The target was the bacterial UPF0102 protein A2133_11695.

Target sequence: MNPPVDRTARGRTGEQIAASFLSERGYRVLARNQRTPLGELDLVCRESAQVVIVEVKARCNEAYGTALEAIGPRKAGRLRAAALWWLADQGLLPCAIRFDAVVVDLDGYGLPRSLHHVRDVL

Starting nanobody binder, numbered sequentially along its chain: EVQLVESGGGLVQPGRSLTLSCAASGSISSKTLFGWYRQAPGKQRELVAAIEDGWSDYADSVKGRFTISRDNAKNSIYLQMNSLRPEDTALYYCARFGPTSYAKIYWGQGTQVTVSS

Predicted structure:
């Protein structure tokens, strides 16, 4: 039996799995891992006419003890400001916008066990 | 329509402080997201600070030196700029962000800040 995939493949696998999942469901992935002054945007997508900013959380089965990230007012506002900066920079404003989260649970080999897509988390 | 009027810019020496003000039309609430942006000559417009209901945050280049604040009774947003450096020289814009489901930025006309000896 081959050893588990390395950490680099695991990290990219989570976001790639989320992108593929969304593409299969009618989303168009416009960009990935976009840097802004207030942080990184994981996925920028379009569902029909709406831009959807997707936060991706990749978790390993044995790592349920990793810090759970609460989406409080500070994180929500920061994410909104980051997204608007990026959209302005790309010439995509004005637009309808939504913020989603995708949690991908990976096994020890980096393969998906489950995926949870939560719409409109902000 | 939404109008934003910046003031408080000027020429200052390095190390000094300056307070920018932004008067917004209509009433504002703690839920309205505002930001300060700046644009140096030959550079893209960049976000400097943002403020919403009970929080604020800053670009790394100004963290610890700049403070964004708001006074809802005066329909005003402020940027306190301390320890100014020549690289802070820019046209500073107040920005109001549209409702949470509609991404739009409303811009002011800008106020010039020049930091030089």
């Amino acid at each position: 039996m081959n050893p588990p995939v390395d950490r680099t493949a695991r990290g990219r696998t989570g976001e790639q799995i989320a992108a593929s999942f969304l593409s299969e469901r009618g989303y168009r992935v416009l960009a990935r891992n976009q840097r802004t002054p207030l942080g990184e945007l994981d996925l920028v997508c379009r569902e029909s006419a709406q831009v959807v900013i997707v936060e991706v959380k990749a978790r390993c089965n044995e790592a349920y003890g990793t810090a759970l990230e609460a989406i409080g007012p500070r994180k929500a506002g920061r994410l909104r400001a980051a997204a608007l900066w990026w959209l302005a920079d790309q010439g995509l404003l004005p637009c309808a916008i939504r913020f989603d989260a995708v949690v991908v649970d990976l096994d020890g080999y980096g393969l998906p066990r489950s995926l949870h897509h939560v719409r409109d988390v902000l | 329509e939404v109008q934003l009027v910046e003031s408080g810019g000027g020429l200052v020496q390095p190390g000094r402080s300056l307070t920018l003000s932004c008067a917004a039309s209509g009433s504002i609430s703690s839920k309205t997201l505002f930001g300060w942006y700046r644009q140096a000559p030959g550079k893209q417009r960049e976000l400097v600070a943002a403020i919403e209901d009970g929080w604020s945050d800053y670009a790394d280049s100004v963290k610890g030196r700049f403070t964004i604040s708001r006074d809802n009774a005066k329909n005003s947003i402020y940027l306190q700029m301390n320890s100014l450096r020549p690289e802070d020289t820019a046209l500073y814009y107040c920005a109001r962000f549209g409702p949470t489901s509609y991404a739009k930025i409303y811009w002011g006309q800008g106020t010039q800040v020049t930091v030089s000896s």

All structures and binding changes were computed predictions, and none was checked by measurement.

Round 1 changed the binder's glutamate 52 to tyrosine in CDR2 and lysine 104 to isoleucine in CDR3. The prediction classed the variant as affinity-enhancing, and it became the reference, the design on which further mutations were made. Glu52 had formed a salt bridge with target Arg80, whereas Tyr52 lay against target Gly77, where the lack of a side chain plausibly left room for a ring. Ile104 kept the lysine's contact with target Pro94, and binder Gly98 gained a backbone hydrogen bond to target Arg80. Neither mutation was tested alone.

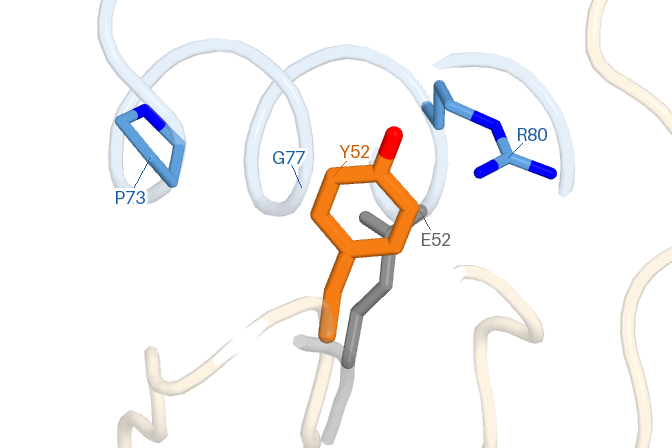
Glutamate 52 to tyrosine, with the old side chain in gray, the new one in orange, and target Pro73, Gly77 and Arg80 in blue. Here and below, any dashes link polar atoms that lie close in one sampled model; some don't hold up in repeat predictions, and the text doesn't count them.

Round 2 changed serine 101 to glycine in CDR3. Against the reference, binding was predicted to be about the same, and the mutation was not kept. Both residues made a backbone hydrogen bond with target Ile97, an interaction that needs no side chain. Binder Thr100 lost its contact with target Arg80 at no evident cost.

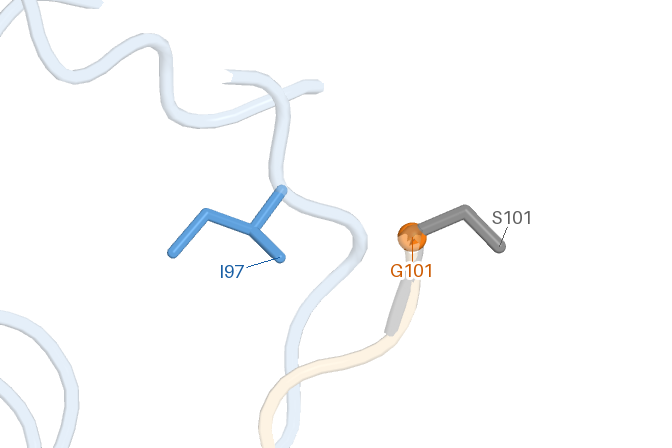
Serine 101 to glycine, beside target Ile97.

Round 3 changed tryptophan 55 to aspartate in CDR2 and glycine 98 to valine in CDR3. Predicted engagement with the target faded sharply, and the reference stood. Trp55 had covered target Pro73, Arg74, Gly77 and Arg78, while the Gly98 backbone had bonded to target Arg80. The variant could not be placed reliably, so its contacts were unknown. Losing a broad ring or crowding the loop could each have contributed.

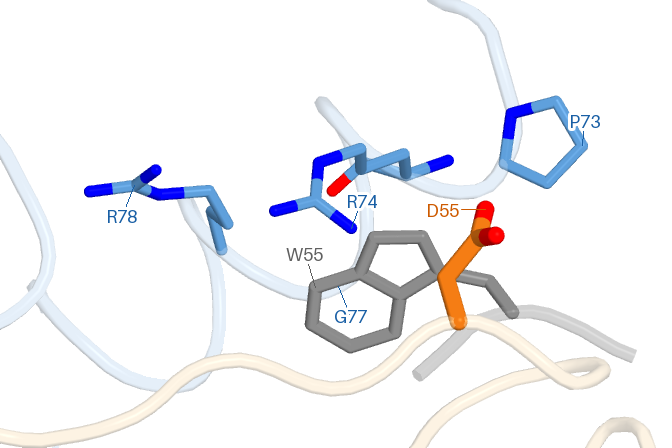
Tryptophan 55 to aspartate, with target Pro73, Arg74, Gly77 and Arg78.

Round 4 combined phenylalanine 97 to leucine with glycine 98 to valine, both in CDR3. The pair was computed to be strongly affinity-lowering and was dropped. Phe97 had rested on Ala81 and Leu84 of a target helix, and no dependable binding position emerged for the variant. Val98 was shared with the previous round, but neither round isolated it.

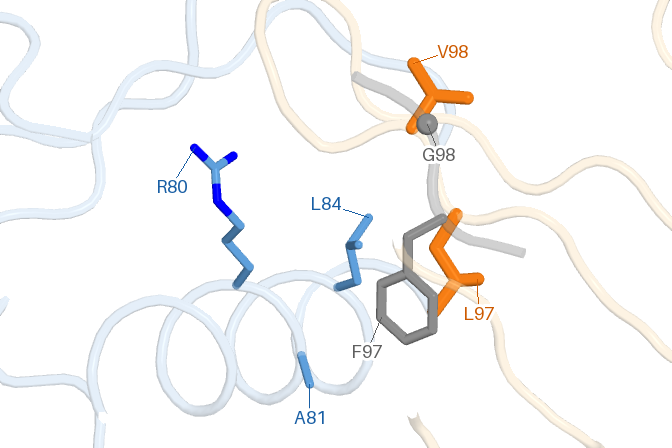
Phenylalanine 97 to leucine and glycine 98 to valine, with target Arg80, Ala81 and Leu84.

Round 5 paired tryptophan 55 to aspartate with phenylalanine 97 to leucine. This was predicted to leave a far poorer binder than the reference, again with no trustworthy pose, and it was discarded. Gly98 was intact, so the valine was not needed for a large loss. Removing two aromatic rings from the target surface between Pro73 and Leu84 appeared to be enough.

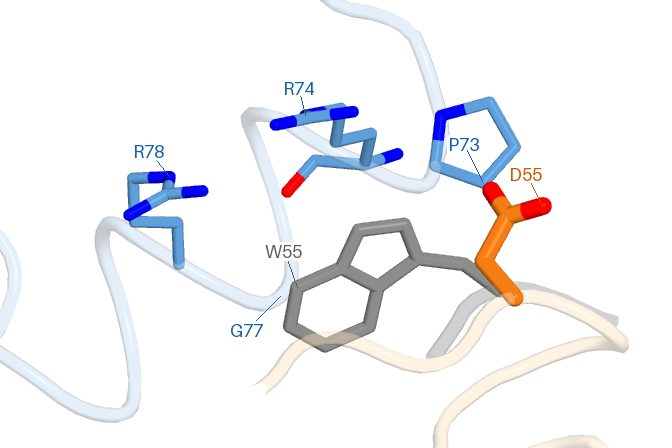
Tryptophan 55 to aspartate, with the variant laid onto the earlier design's pose near target Pro73, Arg74, Gly77 and Arg78.

Round 6 changed proline 99 to alanine in CDR3. Modelled engagement fell steeply, and the proline stayed. Pro99 had only grazed target Arg80, and the variant's placement was uncertain, so contacts did not explain the loss. Proline restricts the backbone and may have held the loop in a shape that this particular reference needed.

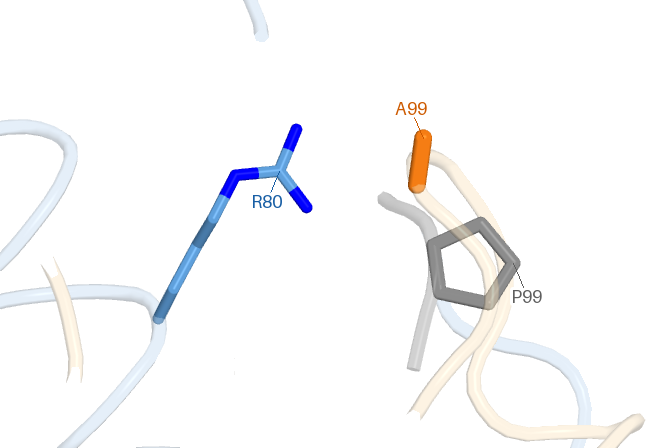
Proline 99 to alanine, near target Arg80.

Round 7 changed aspartate 57 to tyrosine in CDR2 and glycine 98 to tryptophan. The prediction marked the variant as strongly affinity-lowering, and it was set aside. Asp57 had formed a salt bridge with target Arg78, and Gly98 a backbone hydrogen bond with target Arg80. No reliable complex was obtained. Two bulky rings in place of small residues may have crowded the interface, though their effects could not be separated.

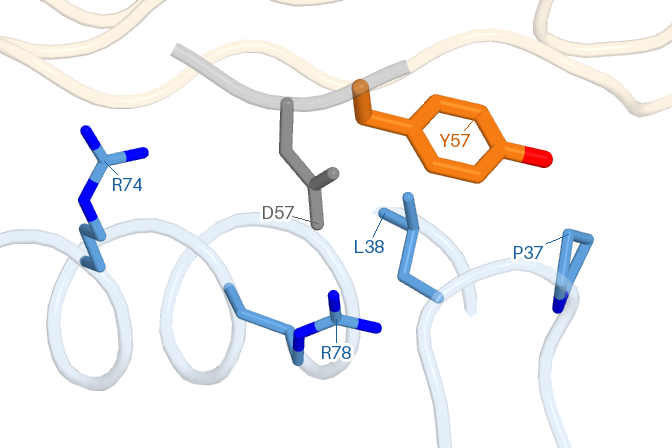
Aspartate 57 to tyrosine, with target Pro37, Leu38, Arg74 and Arg78.

Round 8 changed aspartate 57 to glycine and serine 101 to glycine. The pair was predicted to make a better binder, and both mutations entered the reference. The salt bridge to target Arg78 disappeared, with Gly57 only brushing target Pro37, Leu38 and Trp85. The binder shifted, and its backbone hydrogen bond to target Ile97 now came from Thr100 instead of residue 101.

Binder Leu47 and Ala50 gained packing on target Trp85, and binder Leu33 traded target Arg80 for Leu84. Leu47 also left target Leu38, and Phe97 left target Ala81. Since Gly101 alone had been neutral, Gly57 was the likelier cause, perhaps by letting the binder settle against the hydrophobic ring of target Trp85.

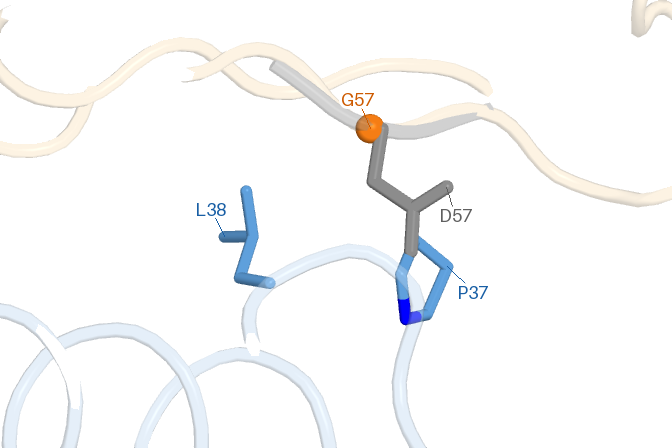
Aspartate 57 to glycine, with the old binder laid onto the new pose beside target Pro37 and Leu38.

Round 9 changed phenylalanine 97 to leucine and tyrosine 102 to isoleucine in CDR3. Engagement was expected to weaken, and neither was kept. Phe97 had reached target Leu84, Ala88 and Leu93, but Leu97 retained only Leu84. Tyr102 had lain along target Pro94, Cys95 and Ala96, whereas Ile102 merely skimmed the strand from Cys95 to Ile97. The pose moved, separating binder Ala50 from target Trp85 and binder Thr100 from target Arg80.

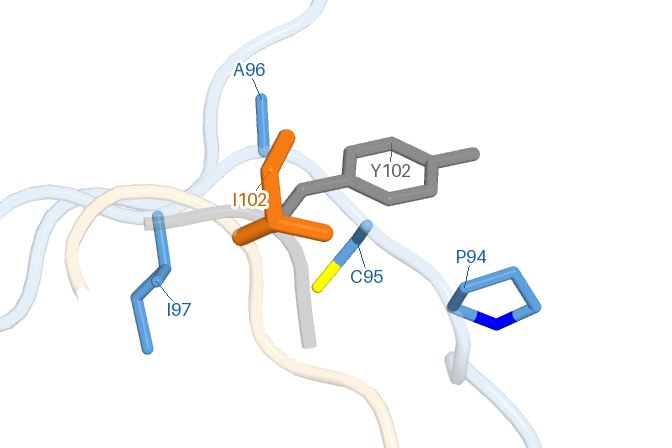
Tyrosine 102 to isoleucine, with target Pro94, Cys95, Ala96 and Ile97.

Round 10 tested phenylalanine 97 to leucine alone. It was computed to be affinity-lowering, so Phe97 remained. The leucine again held target Leu84 without reaching Ala88 or Leu93. As the binder shifted, Leu47 and Ala50 came off target Trp85 and Leu33 came off target Leu84, and new contacts with target Leu38, Ala76 and Arg80 did not compensate. The ring's longer reach probably helped to steady this reference's pose.

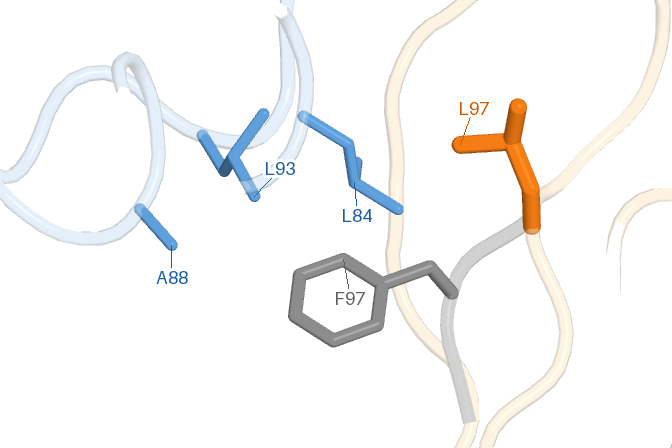
Phenylalanine 97 to leucine, with target Leu84, Ala88 and Leu93.

Round 11 changed serine 56 to threonine in CDR2 and threonine 100 to aspartate in CDR3. The result was predicted to be a much poorer binder than the reference and was dropped. Ser56 had lightly touched target Pro37 and Leu38, while Thr56 made no lasting contact. Thr100 had packed against target Arg80, Leu84, Ile97 and Phe99 and bonded to the Ile97 backbone. Asp100 exchanged all of this for a salt bridge with target Arg80, and the pose shifted. A charge in that largely hydrophobic spot was the more plausible culprit, although it was not tested alone.

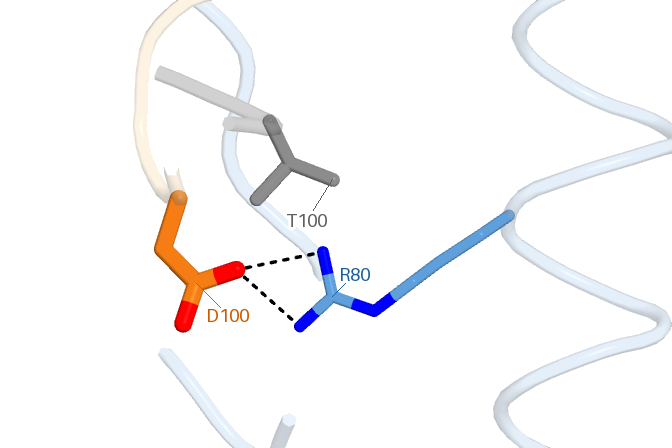
Threonine 100 to aspartate, with the old binder laid onto the new pose near target Arg80.

Round 12 changed tryptophan 55 to leucine. Predicted engagement strengthened, and Leu55 joined the reference. Trp55 had leaned on target Arg74 and Arg78, whereas the leucine kept Arg78 and reached target Leu38. That aliphatic pairing seemed to suit the site better than a large ring did. Elsewhere, binder Ile104 lost its contact with target Pro94.

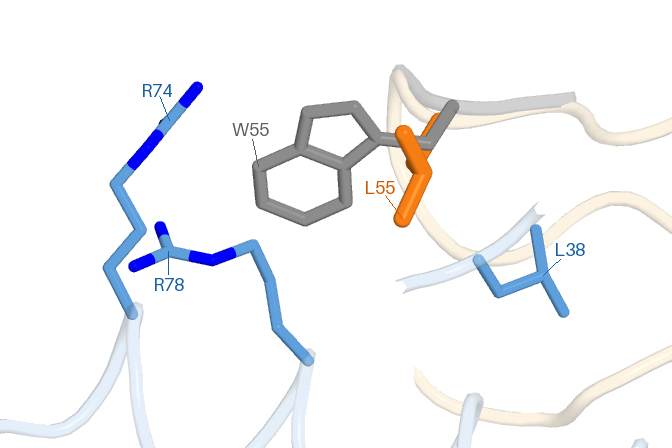
Tryptophan 55 to leucine, with target Leu38, Arg74 and Arg78.

Round 13 combined phenylalanine 97 to leucine with proline 99 to alanine. The prediction classed the pair as affinity-lowering, and the reference was unchanged. Leu97 once more missed target Ala88 and Leu93. Pro99 had made no stable contact, but Ala99 packed against target Leu84 and formed a backbone hydrogen bond to target Arg80. Binder Thr100 lost both of those partners, its bond to target Ile97 passed to binder Gly101, and binder Ala103 gained packing on that isoleucine. Given round 10, Leu97 could have accounted for the decline.

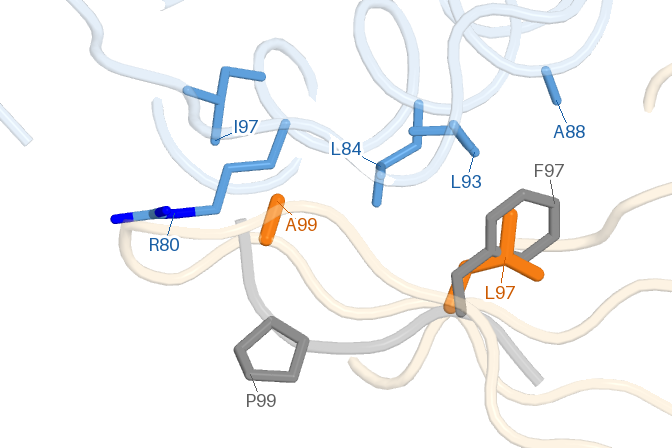
Phenylalanine 97 to leucine and proline 99 to alanine, with target Arg80, Leu84, Ala88, Leu93 and Ile97.

Round 14 changed serine 56 to threonine, proline 99 to alanine and, further along CDR3, isoleucine 105 to valine. Together they were predicted to give a better binder, and all three were carried forward. Thr56 stayed in faint contact with target Pro37 and Leu38, and Val105 kept the packing on target Leu93. Ala99 reached target Leu84, while binder Gly101 bonded to target Ile97 and binder Ala103 packed against it. Binder Leu47 took over target Ala88 from Phe97, and Thr100 withdrew from target Arg80 and Leu84. No single mutation could be credited, but the contrast with round 6 suggested that the effect of Ala99 depended on the surrounding sequence and pose.

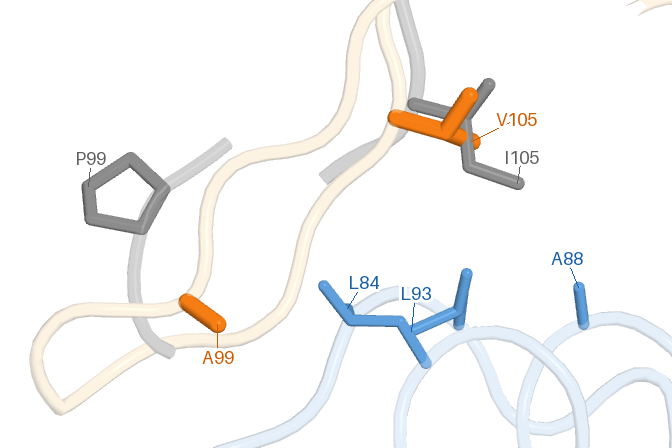
Proline 99 to alanine and isoleucine 105 to valine, with target Leu84, Ala88 and Leu93.

Round 15 returned to phenylalanine 97 to leucine with glycine 98 to valine. Modelled engagement remained about steady, and the reference was retained. Leu97 kept target Leu84 and lost Leu93, while Val98, like the glycine, scarcely met Leu84. The same pair had been very costly in round 4. By now Gly98 no longer bonded to target Arg80 and Phe97 no longer covered target Ala88, so there may have been less to lose.

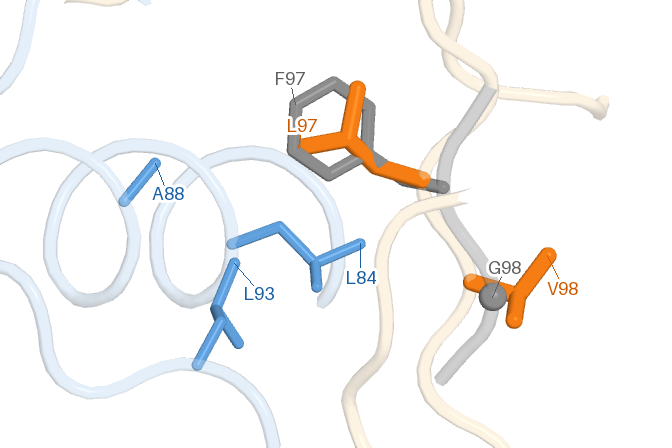
Phenylalanine 97 to leucine and glycine 98 to valine, with target Leu84, Ala88 and Leu93.

Round 16 repeated phenylalanine 97 to leucine with tyrosine 102 to isoleucine. The variant was computed to be affinity-lowering and was not adopted. Leu97 lost target Leu93, and Ile102 held only target Ala96, where the tyrosine had also covered Pro94 and Cys95. Comparison with round 15 pointed toward position 102, where a short, branched side chain probably could not span the same surface.

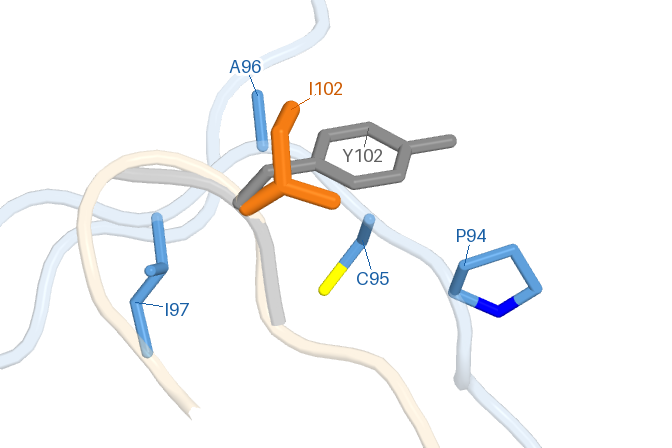
Tyrosine 102 to isoleucine, beside target Pro94, Cys95, Ala96 and Ile97.

Round 17 changed tyrosine 102 to aspartate and alanine 103 to leucine in CDR3. Against the reference, this was predicted to leave a far poorer binder, and it was rejected. Asp102 kept only a glancing contact with target Ala96. Leu103 touched target Leu84 and Leu93 as well as Ile97, but lacked the alanine's backbone hydrogen bond with target Cys95. Binder Ala99 came away from target Leu84, and Ile104 from target Pro94. The missing ring, the added bulk or both may have pulled the loop off the target strand.

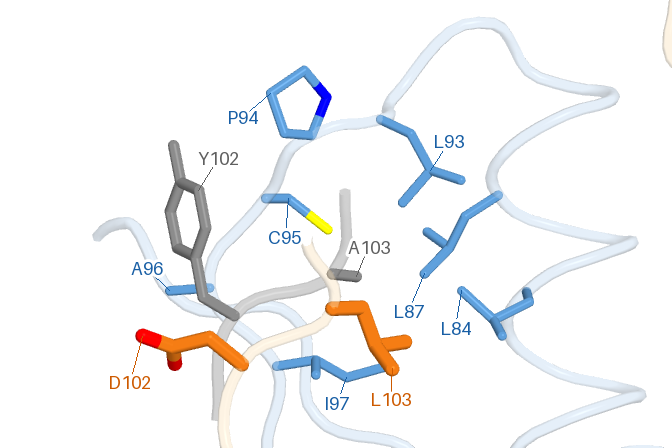
Alanine 103 to leucine and tyrosine 102 to aspartate, with target Leu84, Leu87 and Leu93 through Ile97.

The best design overall came from round 14. It had a confidently modelled interface and was predicted to bind far better than the start, from which it differed by Tyr52, Leu55, Thr56, Gly57, Ala99, Gly101, Ile104 and Val105.

Final sequence: EVQLVESGGGLVQPGRSLTLSCAASGSISSKTLFGWYRQAPGKQRELVAAIYDGLTGYADSVKGRFTISRDNAKNSIYLQMNSLRPEDTALYYCARFGATGYAIVYWGQGTQVTVSS

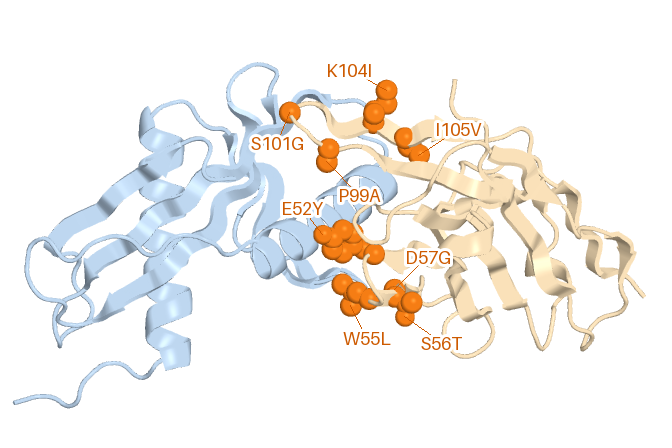
The final complex, with the target in pale blue, the binder in pale orange and the side chains that differ from the start as orange spheres.

The predictions favored a largely hydrophobic binder surface over the target's helix. Binder Tyr52 covered target Gly77, Arg78 and Ala81, and Leu55 bridged target Leu38 and Arg78. Binder Leu33, Phe97 and Ala99 gathered around target Leu84, with Phe97 and Val105 reaching target Leu93. Binder Leu47 and Ala50 met target Trp85, apparently helped by having no side chain at position 57. Along the target's strand, the predictions favored backbone hydrogen bonds from binder Gly101 and a small Ala103 to target Ile97 and Cys95, with an aromatic Tyr102 between them and Ile104 on target Pro94.

They disfavored variants with aspartate at binder position 55, 100 or 102, large rings at 57 and 98, or leucine at 103, although each was tried only alongside another mutation. Leucine at 97 never appeared in an improved design, and neither starting salt bridge needed to be preserved. Tolerance at positions 97 to 99 changed with the rest of the binder, so mutations there were worth retesting once the pose had moved.